# Side-chain changes in a nanobody against a Peronosporaceae GST N-terminal domain-containing protein

Target, a GST N-terminal domain-containing protein from Peronosporaceae: MSTPAPLPQLYIYDHCPFCCRARVALGLKQVKYDVLFLANHDEATPIALVGSKQAPILVPVGEKPFPESWDIVSYVDTHYGGAPILKEASGREDLGKWIDTAMPLLVTLYLPRFHAAPLPEFTLRESRDYFKAKKEKSFGSFSDNIAKSPELVAQVNQLLLQLEPMLHSNHSVNAELSYDDLDLFGRLRGLTLVKGVEWPAKVRAFLEFFSEAGDVPLYDNVVKI

Starting binder, a nanobody of 123 residues: EVQLVESGGGLVQPGGSLRLSCAASGFTFGAFYMSWVRQAPGKGLEWVATINQYVGKKDYVDSVQGRFTISRDNAKKSLYLQMNSLRAEDTAVYYCARLSEGIPNTIDEVDKRGQGTLVTVSS

The two are predicted to dock like this:
Amino acid sequence: MSTPAPLPQLYIYDHCPFCCRARVALGLKQVKYDVLFLANHDEATPIALVGSKQAPILVPVGEKPFPESWDIVSYVDTHYGGAPILKEASGREDLGKWIDTAMPLLVTLYLPRFHAAPLPEFTLRESRDYFKAKKEKSFGSFSDNIAKSPELVAQVNQLLLQLEPMLHSNHSVNAELSYDDLDLFGRLRGLTLVKGVEWPAKVRAFLEFFSEAGDVPLYDNVVKI
Amino acid sequence: EVQLVESGGGLVQPGGSLRLSCAASGFTFGAFYMSWVRQAPGKGLEWVATINQYVGKKDYVDSVQGRFTISRDNAKKSLYLQMNSLRAEDTAVYYCARLSEGIPNTIDEVDKRGQGTLVTVSS
């Protein structure tokens, strides 16, 4: 019997901020694994795996599939690559207030751009249409949100300037590697699709570090809109 | 295995106070938004309060605003609900809930919950 050893499998959407947490954790722990991109409209596959349509989903070797990015991060940190390396989320008030203020703007900017981007979950037109229909119900017209972009980008640029001094280093939110790093990376990555975003040097270096560590490309090579 | 165990319910007179506790285990407690939800007799689940994983941004359903306070202690992996100025309509089974990833402050985002603790507000 000369078959390759099985690997853990991670089911994801490329655009998904929660999926980025799992990918970065696996990269930091130097885990070999299979990436499986779900079609965005595919309900059957995630339902068969975990009973609901969600991502990310981890299938460890010889274990049941399970969802929820933070449960996946915890599992990866404790079961692979030696001793755990991630500190728990800090609970920092400054970071929490920044996130609460920024996220409505970030989501408004990047959802229409995810829809437009050439991502693996949108290879089929049905997936692209599914995503637009679902997200517009919750977040408004993609075309209207694109039209608001100059004003929103100006606000985001100010928020990014506020974020820069909150980072401990070019590659960490806090003095030690933590859940806050994975959280922030996942929240920011989609902004690399957005025309006019001005990255403070420390914030950009932070993104590049975790992009490399997690093998999660930034969207620099995608036409910005 | 995720476990959430509520305690502190009981019988109390209108205008009284109770403090509910929830002991969490089997997951990274500090990484998750946590909520209290409740179910009054003959009604569906109602969202009561949410606290985020950071410096405790707290949100409440209008009917309890100013009377209830949600809090957490990440070192002890515990969630709390201080309930003051209790009213008969606060009578319900109260559940500690972990929220799934998504939009917080809705019943639809409950991922895991405990077995509940009964609060009865009655003369």

Residues are numbered sequentially along each chain, not by an antibody scheme. All structures and binding outcomes described here were computed, not measured.

The site spanned target helices and their neighbouring loops. The binder's CDR1 lay against target W70, E88 and Y179. CDR2 rested along the stretch from target G91 to D100 and reached D183. CDR3 met target F18 and the charged residues R21, E68 and D71.

Each mutant was made from, and compared with, the best design up to that point, called the parent.

## G56->T

G56->T in CDR2 was expected to improve binding greatly. Glycine had made no lasting contact, whereas threonine lay against target E93, G96 and K97 and hydrogen-bonded to target D100. Its methyl and hydroxyl groups probably suited a helix face offering both close packing and a polar partner. Binder K57 left target D100, and binder K77 gained a salt bridge to target E88. This mutant became the parent.

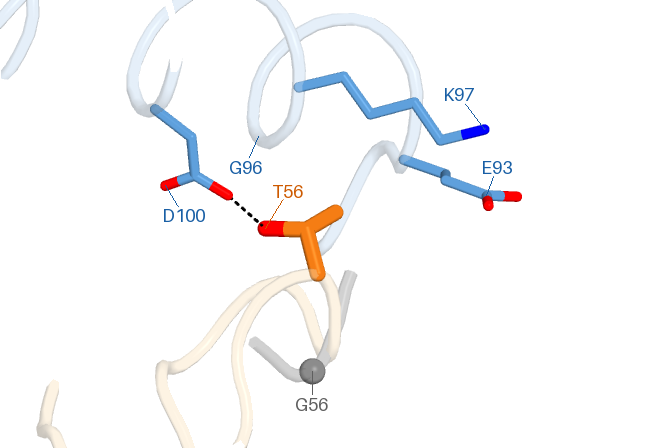
G56->T beside target E93, G96, K97 and D100 (blue), with the old binder overlaid on the new pose, the old residue gray and the new one orange. In every panel, a dashed line is a polar contact in that particular model; the discussion ignores those that don't recur across predictions.

## T28->V, F32->H and T56->D

Predicted binding by this mutant trailed that of the parent by a wide margin, and it could not be placed reliably on the target. Valine lacked the hydroxyl with which binder T28 had bonded to target Y179, and histidine offered target W70 a more polar partner than phenylalanine. Aspartate would have brought negative charge near target E93 and D100. Any of these could have contributed.

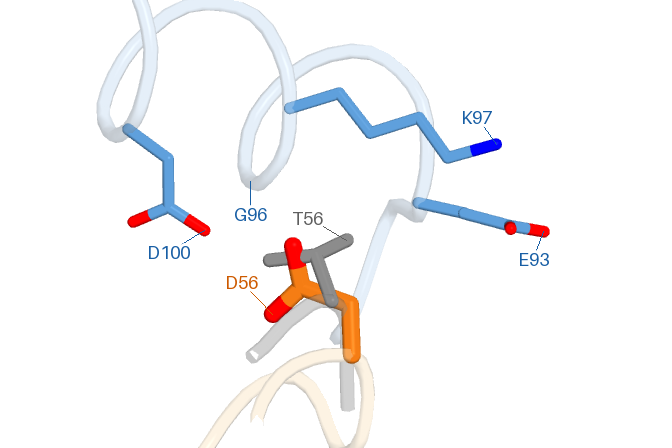
T56->D with target E93, G96, K97 and D100.

## N52->L, R98->Y and G102->W

Modelled binding after these changes was far worse than that of the parent, with no dependable pose. Leucine could not keep binder N52's hydrogen bond to target D100, nor could tyrosine keep binder R98's salt bridge to target D71. Tryptophan added bulk where glycine had only grazed target F18. The separate costs were unknown.

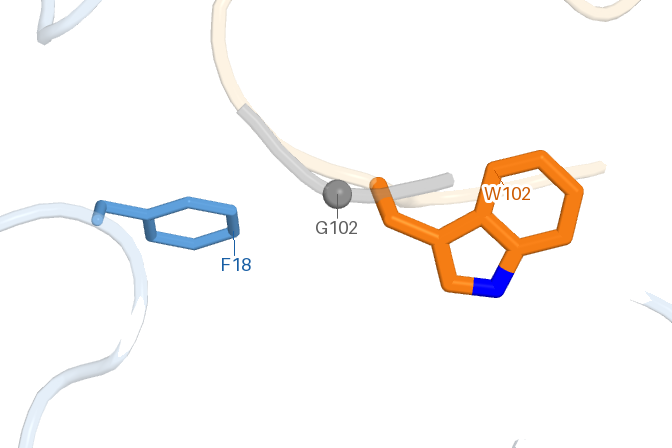
G102->W near target F18, with the mutant overlaid on the parent's pose.

## T28->L, T56->Y and S100->R

This mutant was predicted to engage the target about as strongly as the parent did. Binder L28 gave up target E88 and the hydrogen bond to Y179, settling against W70, S74 and Y179. Binder Y56 added hydrogen bonds to the backbone of target G96 and K97, while binder R100 bonded to target Q54 and formed a salt bridge with E68. However, binder A31 lost its hydrogen bond to target W70, and binder Y54 left target L95. Gains and losses may have cancelled, and the parent was retained.

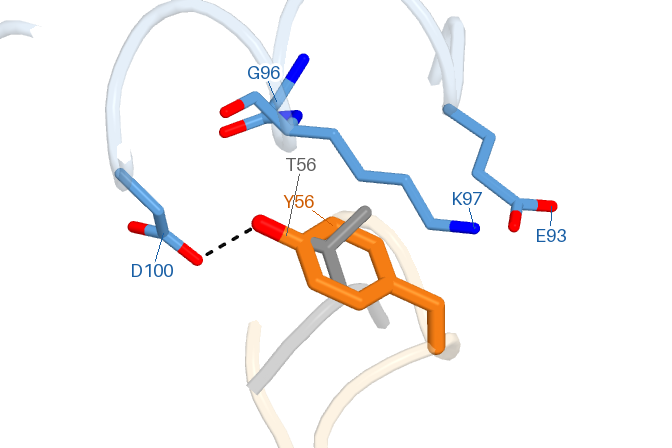
T56->Y with target E93, G96, K97 and D100.

## G30->V

With G30->V, computed binding deteriorated sharply relative to the parent. The CDR1 glycine had only brushed target A89, and valine packed against it, so the contacts did not explain the loss. The loop may have needed a backbone shape that glycine adopts more easily than a branched residue.

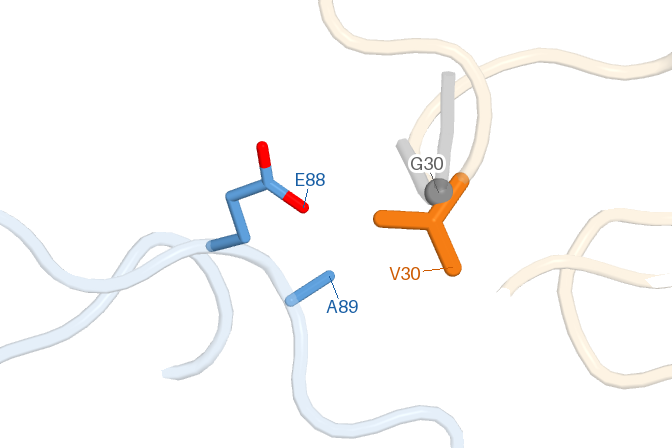
G30->V next to target E88 and A89.

## G102->L

G102->L was expected to weaken binding. Leucine made fuller contact with target F18, and binder K57 returned to target D100, but binder E101 lost its backbone hydrogen bond to target E68. Accommodating a large hydrophobic side chain may have shifted CDR3 at a cost greater than the packing repaid.

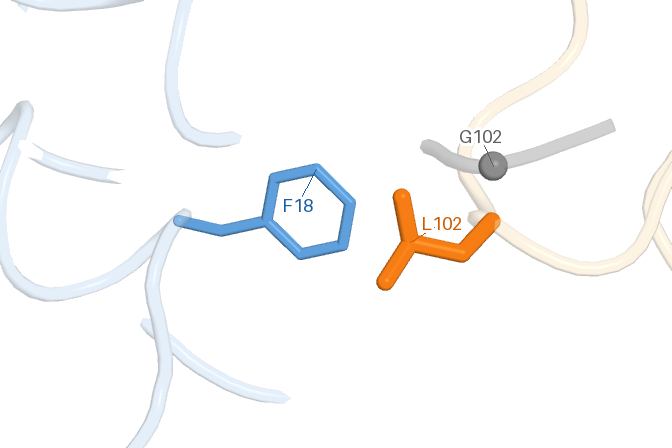
G102->L beside target F18.

## F32->Y and Y54->D

Predicted binding by this mutant fell far behind that of the parent, and its placement was uncertain. Binder Y54 had covered target G91, L95, G96 and I99 and hydrogen-bonded to D183. Aspartate removed the ring and would have put one acid near another. That was a plausible cause, although the hydroxyl added at binder position 32, beside target W70, could not be excluded.

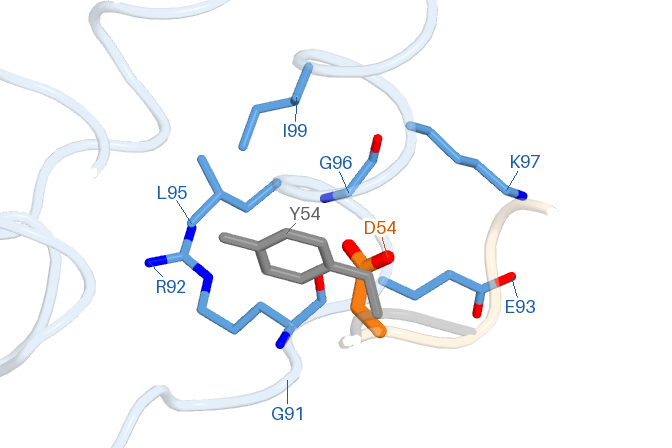
Y54->D overlaid on the parent's pose, with target G91, R92, E93, L95, G96, K97 and I99.

## F32->K, Y54->I and T56->G

Computed binding after these changes was much worse than that of the parent, and no trustworthy pose emerged. The binder lost the aromatic rings that had met target W70 and the patch around target L95. It also lost the threonine already favored over glycine at position 56. Damage to both CDR1 and CDR2 seemed likely.

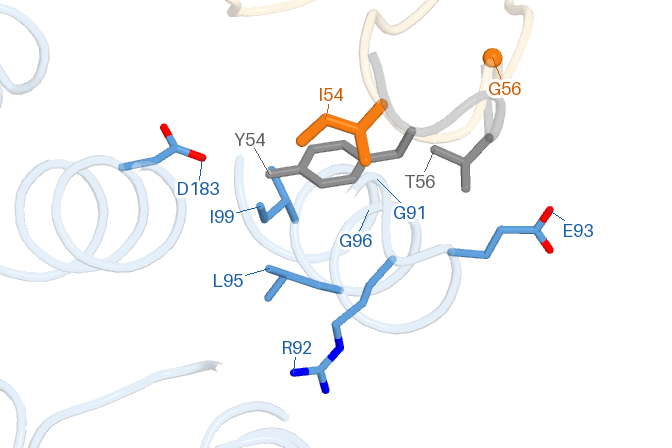
Y54->I and T56->G with target G91, R92, E93, L95, G96, I99 and D183.

## T28->R, S100->R and E109->G

This mutant was predicted to engage the target more strongly than the parent did. Binder R28 still lay against target E88 and Y179, lost the hydrogen bond to Y179, and took over the E88 salt bridge from binder K77. Binder R100 packed against target E68, where serine had made a hydrogen bond. Binder position 109 had no stable contact before or after. Each change made the binder more positive, which may have suited this acidic site. All three were carried forward.

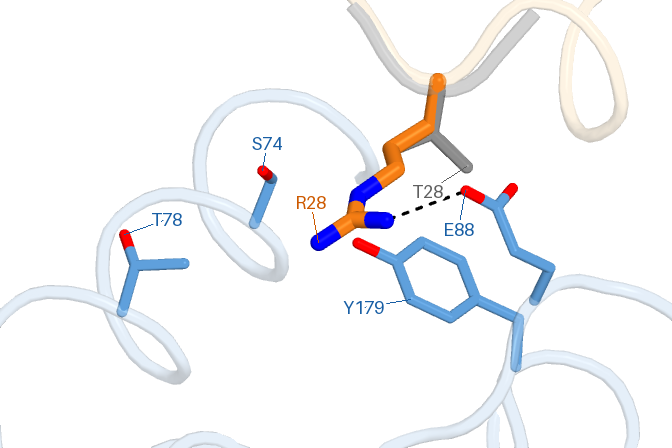
T28->R among target S74, T78, E88 and Y179.

## R100->L

With R100->L, predicted binding deteriorated relative to the new parent. Leucine scarcely reached target Q54 and E68, and neighbouring binder E101 also lost its packing against E68. This polar patch apparently preferred a long, positive side chain to a hydrophobic one.

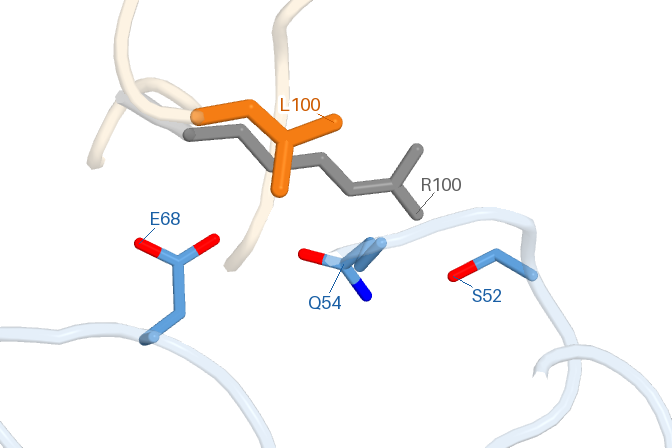
R100->L near target S52, Q54 and E68.

## R28->N and T56->R

Together, these changes were expected to weaken binding. Binder N28 still touched target E88 and Y179 but could not form a salt bridge. Binder R56 lost the hydrogen bond to target D100 and sat beside the like charge of target K97. Both were plausible penalties, the second suggesting that where a positive charge lands matters even on an acidic surface.

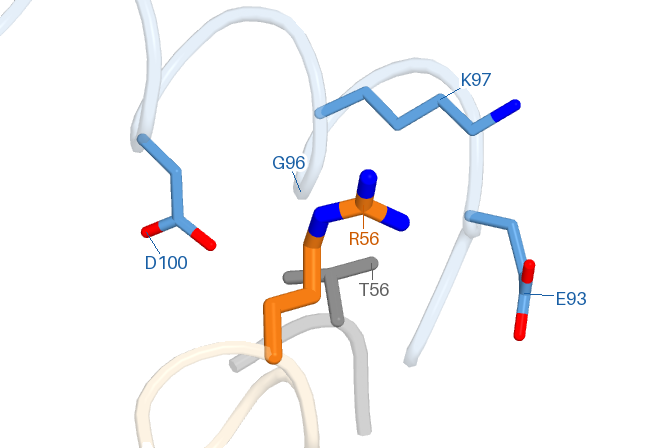
T56->R with target E93, G96, K97 and D100.

## Y54->F and D111->K

Modelled binding by this mutant resembled that of the parent. Binder F54 kept the ring's packing but lost the hydrogen bond to target D183. Binder K111 removed an acid from beside target E68 and D71 and bonded to target S52, while binder R100 bonded to the backbone of target K53. Either the tyrosine hydroxyl mattered little or these gains offset its loss. Neither change was kept.

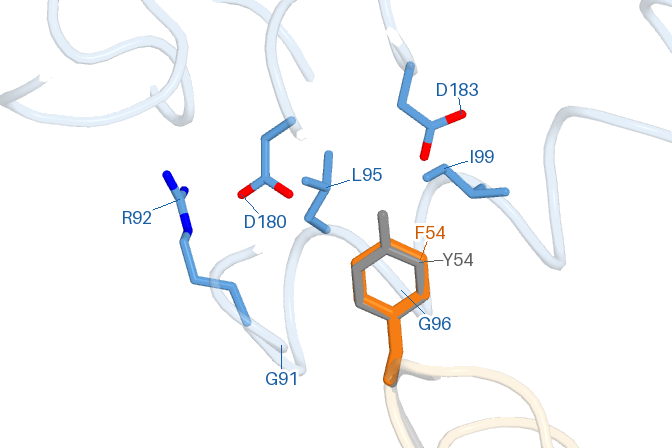
Y54->F with target G91, R92, L95, G96, I99, D180 and D183.

## V55->G and G102->D

In the prediction, this mutant engaged the target more strongly than the parent did. Binder position 55 made no persistent contact in either form, and binder D102 only skimmed target F18, K53 and Q54. Binder R100 gained a hydrogen bond to the backbone of target K53. An indirect effect on loop shape was possible, but the contacts did not single out either change. Both passed into the new parent.

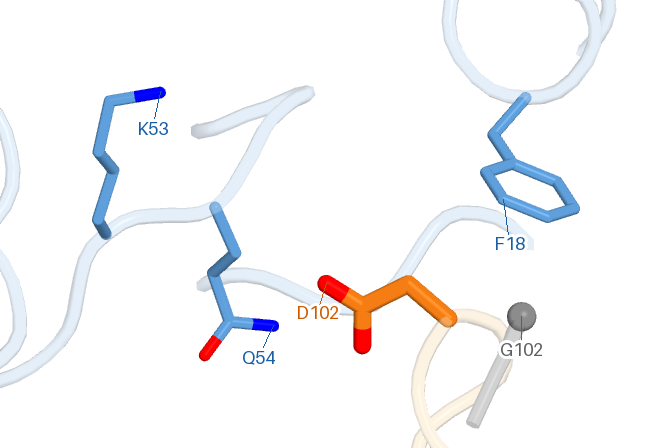
G102->D near target F18, K53 and Q54.

## A31->L and D102->F

With these changes, computed binding deteriorated greatly relative to the parent. Binder L31 kept alanine's contacts with target W70 and Y179, binder F102 packed against target F18, and binder R28 gained hydrogen bonds to target S74 and Y179. Yet binder T56 left target E93, and binder R100 lost its bond to target K53. The added bulk may have unseated the loops.

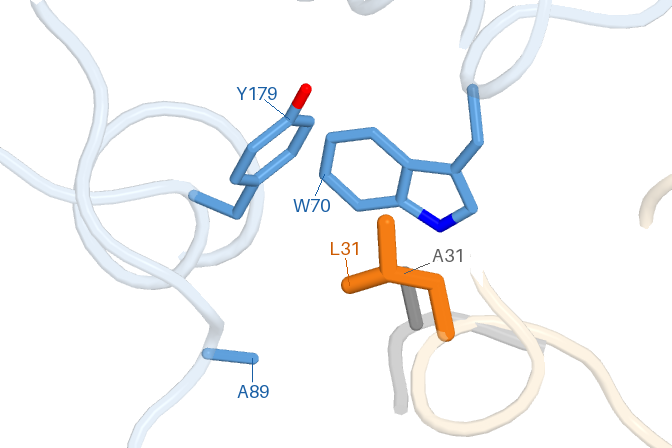
A31->L with target W70, A89 and Y179.

## A31->Y and D111->T

This pair was expected to weaken binding. Binder Y31 kept alanine's contacts, reached target E88 and A89, and bonded to the backbone of target K87. Binder T111 removed a negative charge near target E68 and D71. However, binder E101 lost its hold on target E68 and approached the like charge of D183. Enlarging binder position 31 had again accompanied a loss, though it was not tested alone.

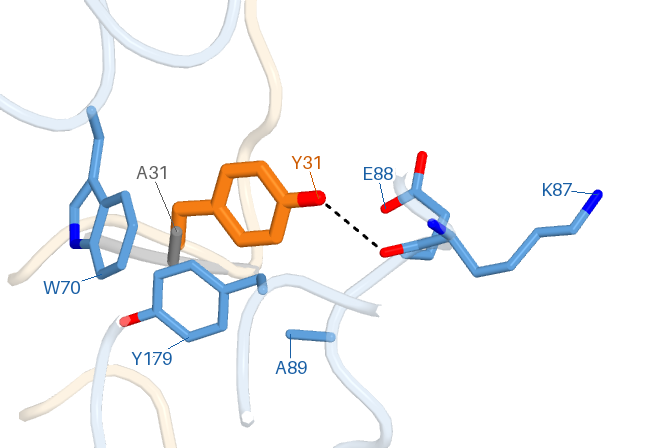
A31->Y with target W70, K87, E88, A89 and Y179.

## T56->Y

Predicted binding by the T56->Y mutant trailed far behind that of the parent. Tyrosine kept the hydrogen bond to target D100 and added bonds to the backbone of target G96 and K97. Elsewhere, binder N52 lost target D100, binder Y54 lost target L95, and binder A31 lost target Y179. The large ring probably displaced other parts of the interface. In the earlier mutant with T28->L and S100->R, those changes or the different parent may have masked this cost.

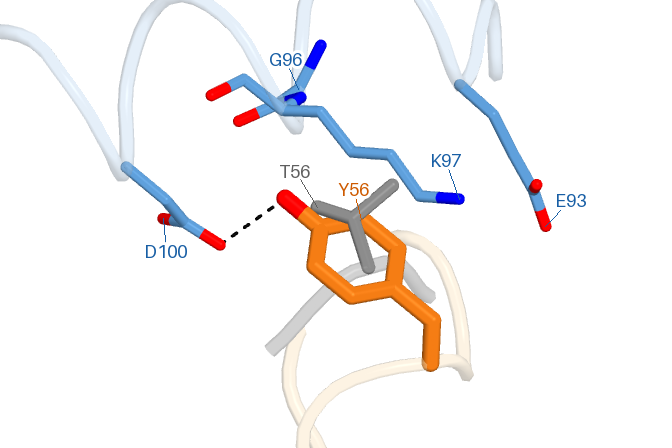
T56->Y beside target E93, G96, K97 and D100.

## Q53->G and L99->V

Modelled binding after these changes was better than that of the parent. Binder Q53 had lightly touched target D183 and R187, and neither new residue made a stable contact. Binder E101 moved off the like-charged target E68, giving up a backbone hydrogen bond, and gained a salt bridge to target R187, although it neared D183. Binder D102 settled against target F18. The smaller side chains may have let the loops seat differently, and both were kept.

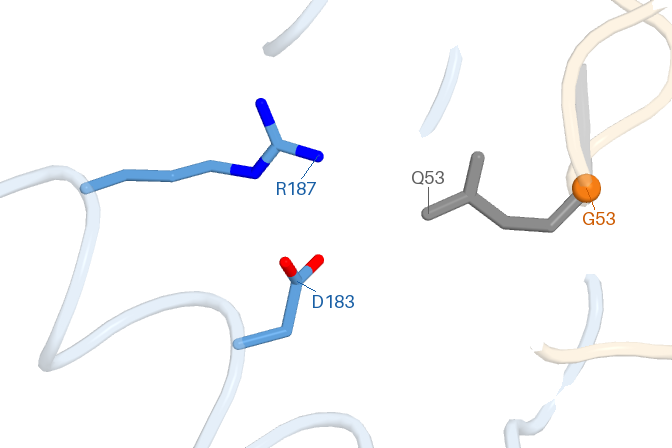
Q53->G near target D183 and R187.

## The resulting design

The best design overall carried T28->R, Q53->G, V55->G, G56->T, L99->V, S100->R, G102->D and E109->G. It was predicted to bind far better than the start, and its interface was modelled with confidence.

Final sequence: EVQLVESGGGLVQPGGSLRLSCAASGFRFGAFYMSWVRQAPGKGLEWVATINGYGTKKDYVDSVQGRFTISRDNAKKSLYLQMNSLRAEDTAVYYCARVREDIPNTIDGVDKRGQGTLVTVSS

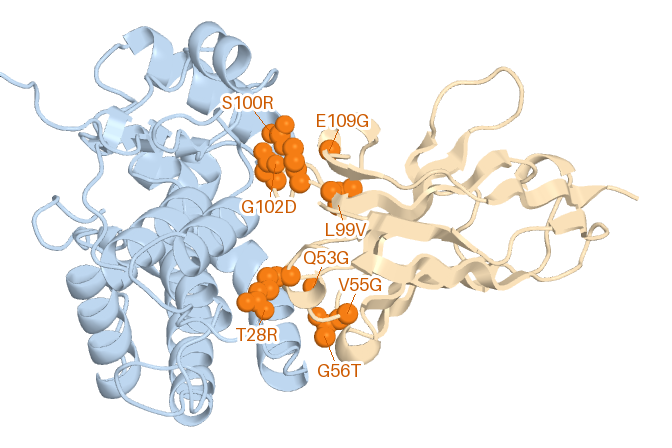
The whole final complex, with the target pale blue, the binder pale orange and side chains that differ from the start as orange spheres.

## What the target wants from a binder

In CDR1, the predictions favored arginine at binder position 28 beside target E88, glycine at 30, and probably a small residue at 31 and an aromatic ring at 32 against target W70. In CDR2, they favored an aromatic ring at 54 over target L95 and I99, with N52 and a compact threonine at 56 bonding to target D100. In CDR3, the preferred designs paired binder R98 with target D71 and binder E101 with target R21 and R187, and kept arginine at binder position 100. Several of these preferences rested only on combined changes or on contacts.

The predictions disfavored large hydrophobic residues at binder position 102, leucine at 100 and valine at 30. Charge or bulk at 56 and loss of the ring at 54 also appeared best avoided. Throughout, a larger side chain often added contacts of its own while predicted binding fell, so the favored choices were those that fitted the interface as a whole.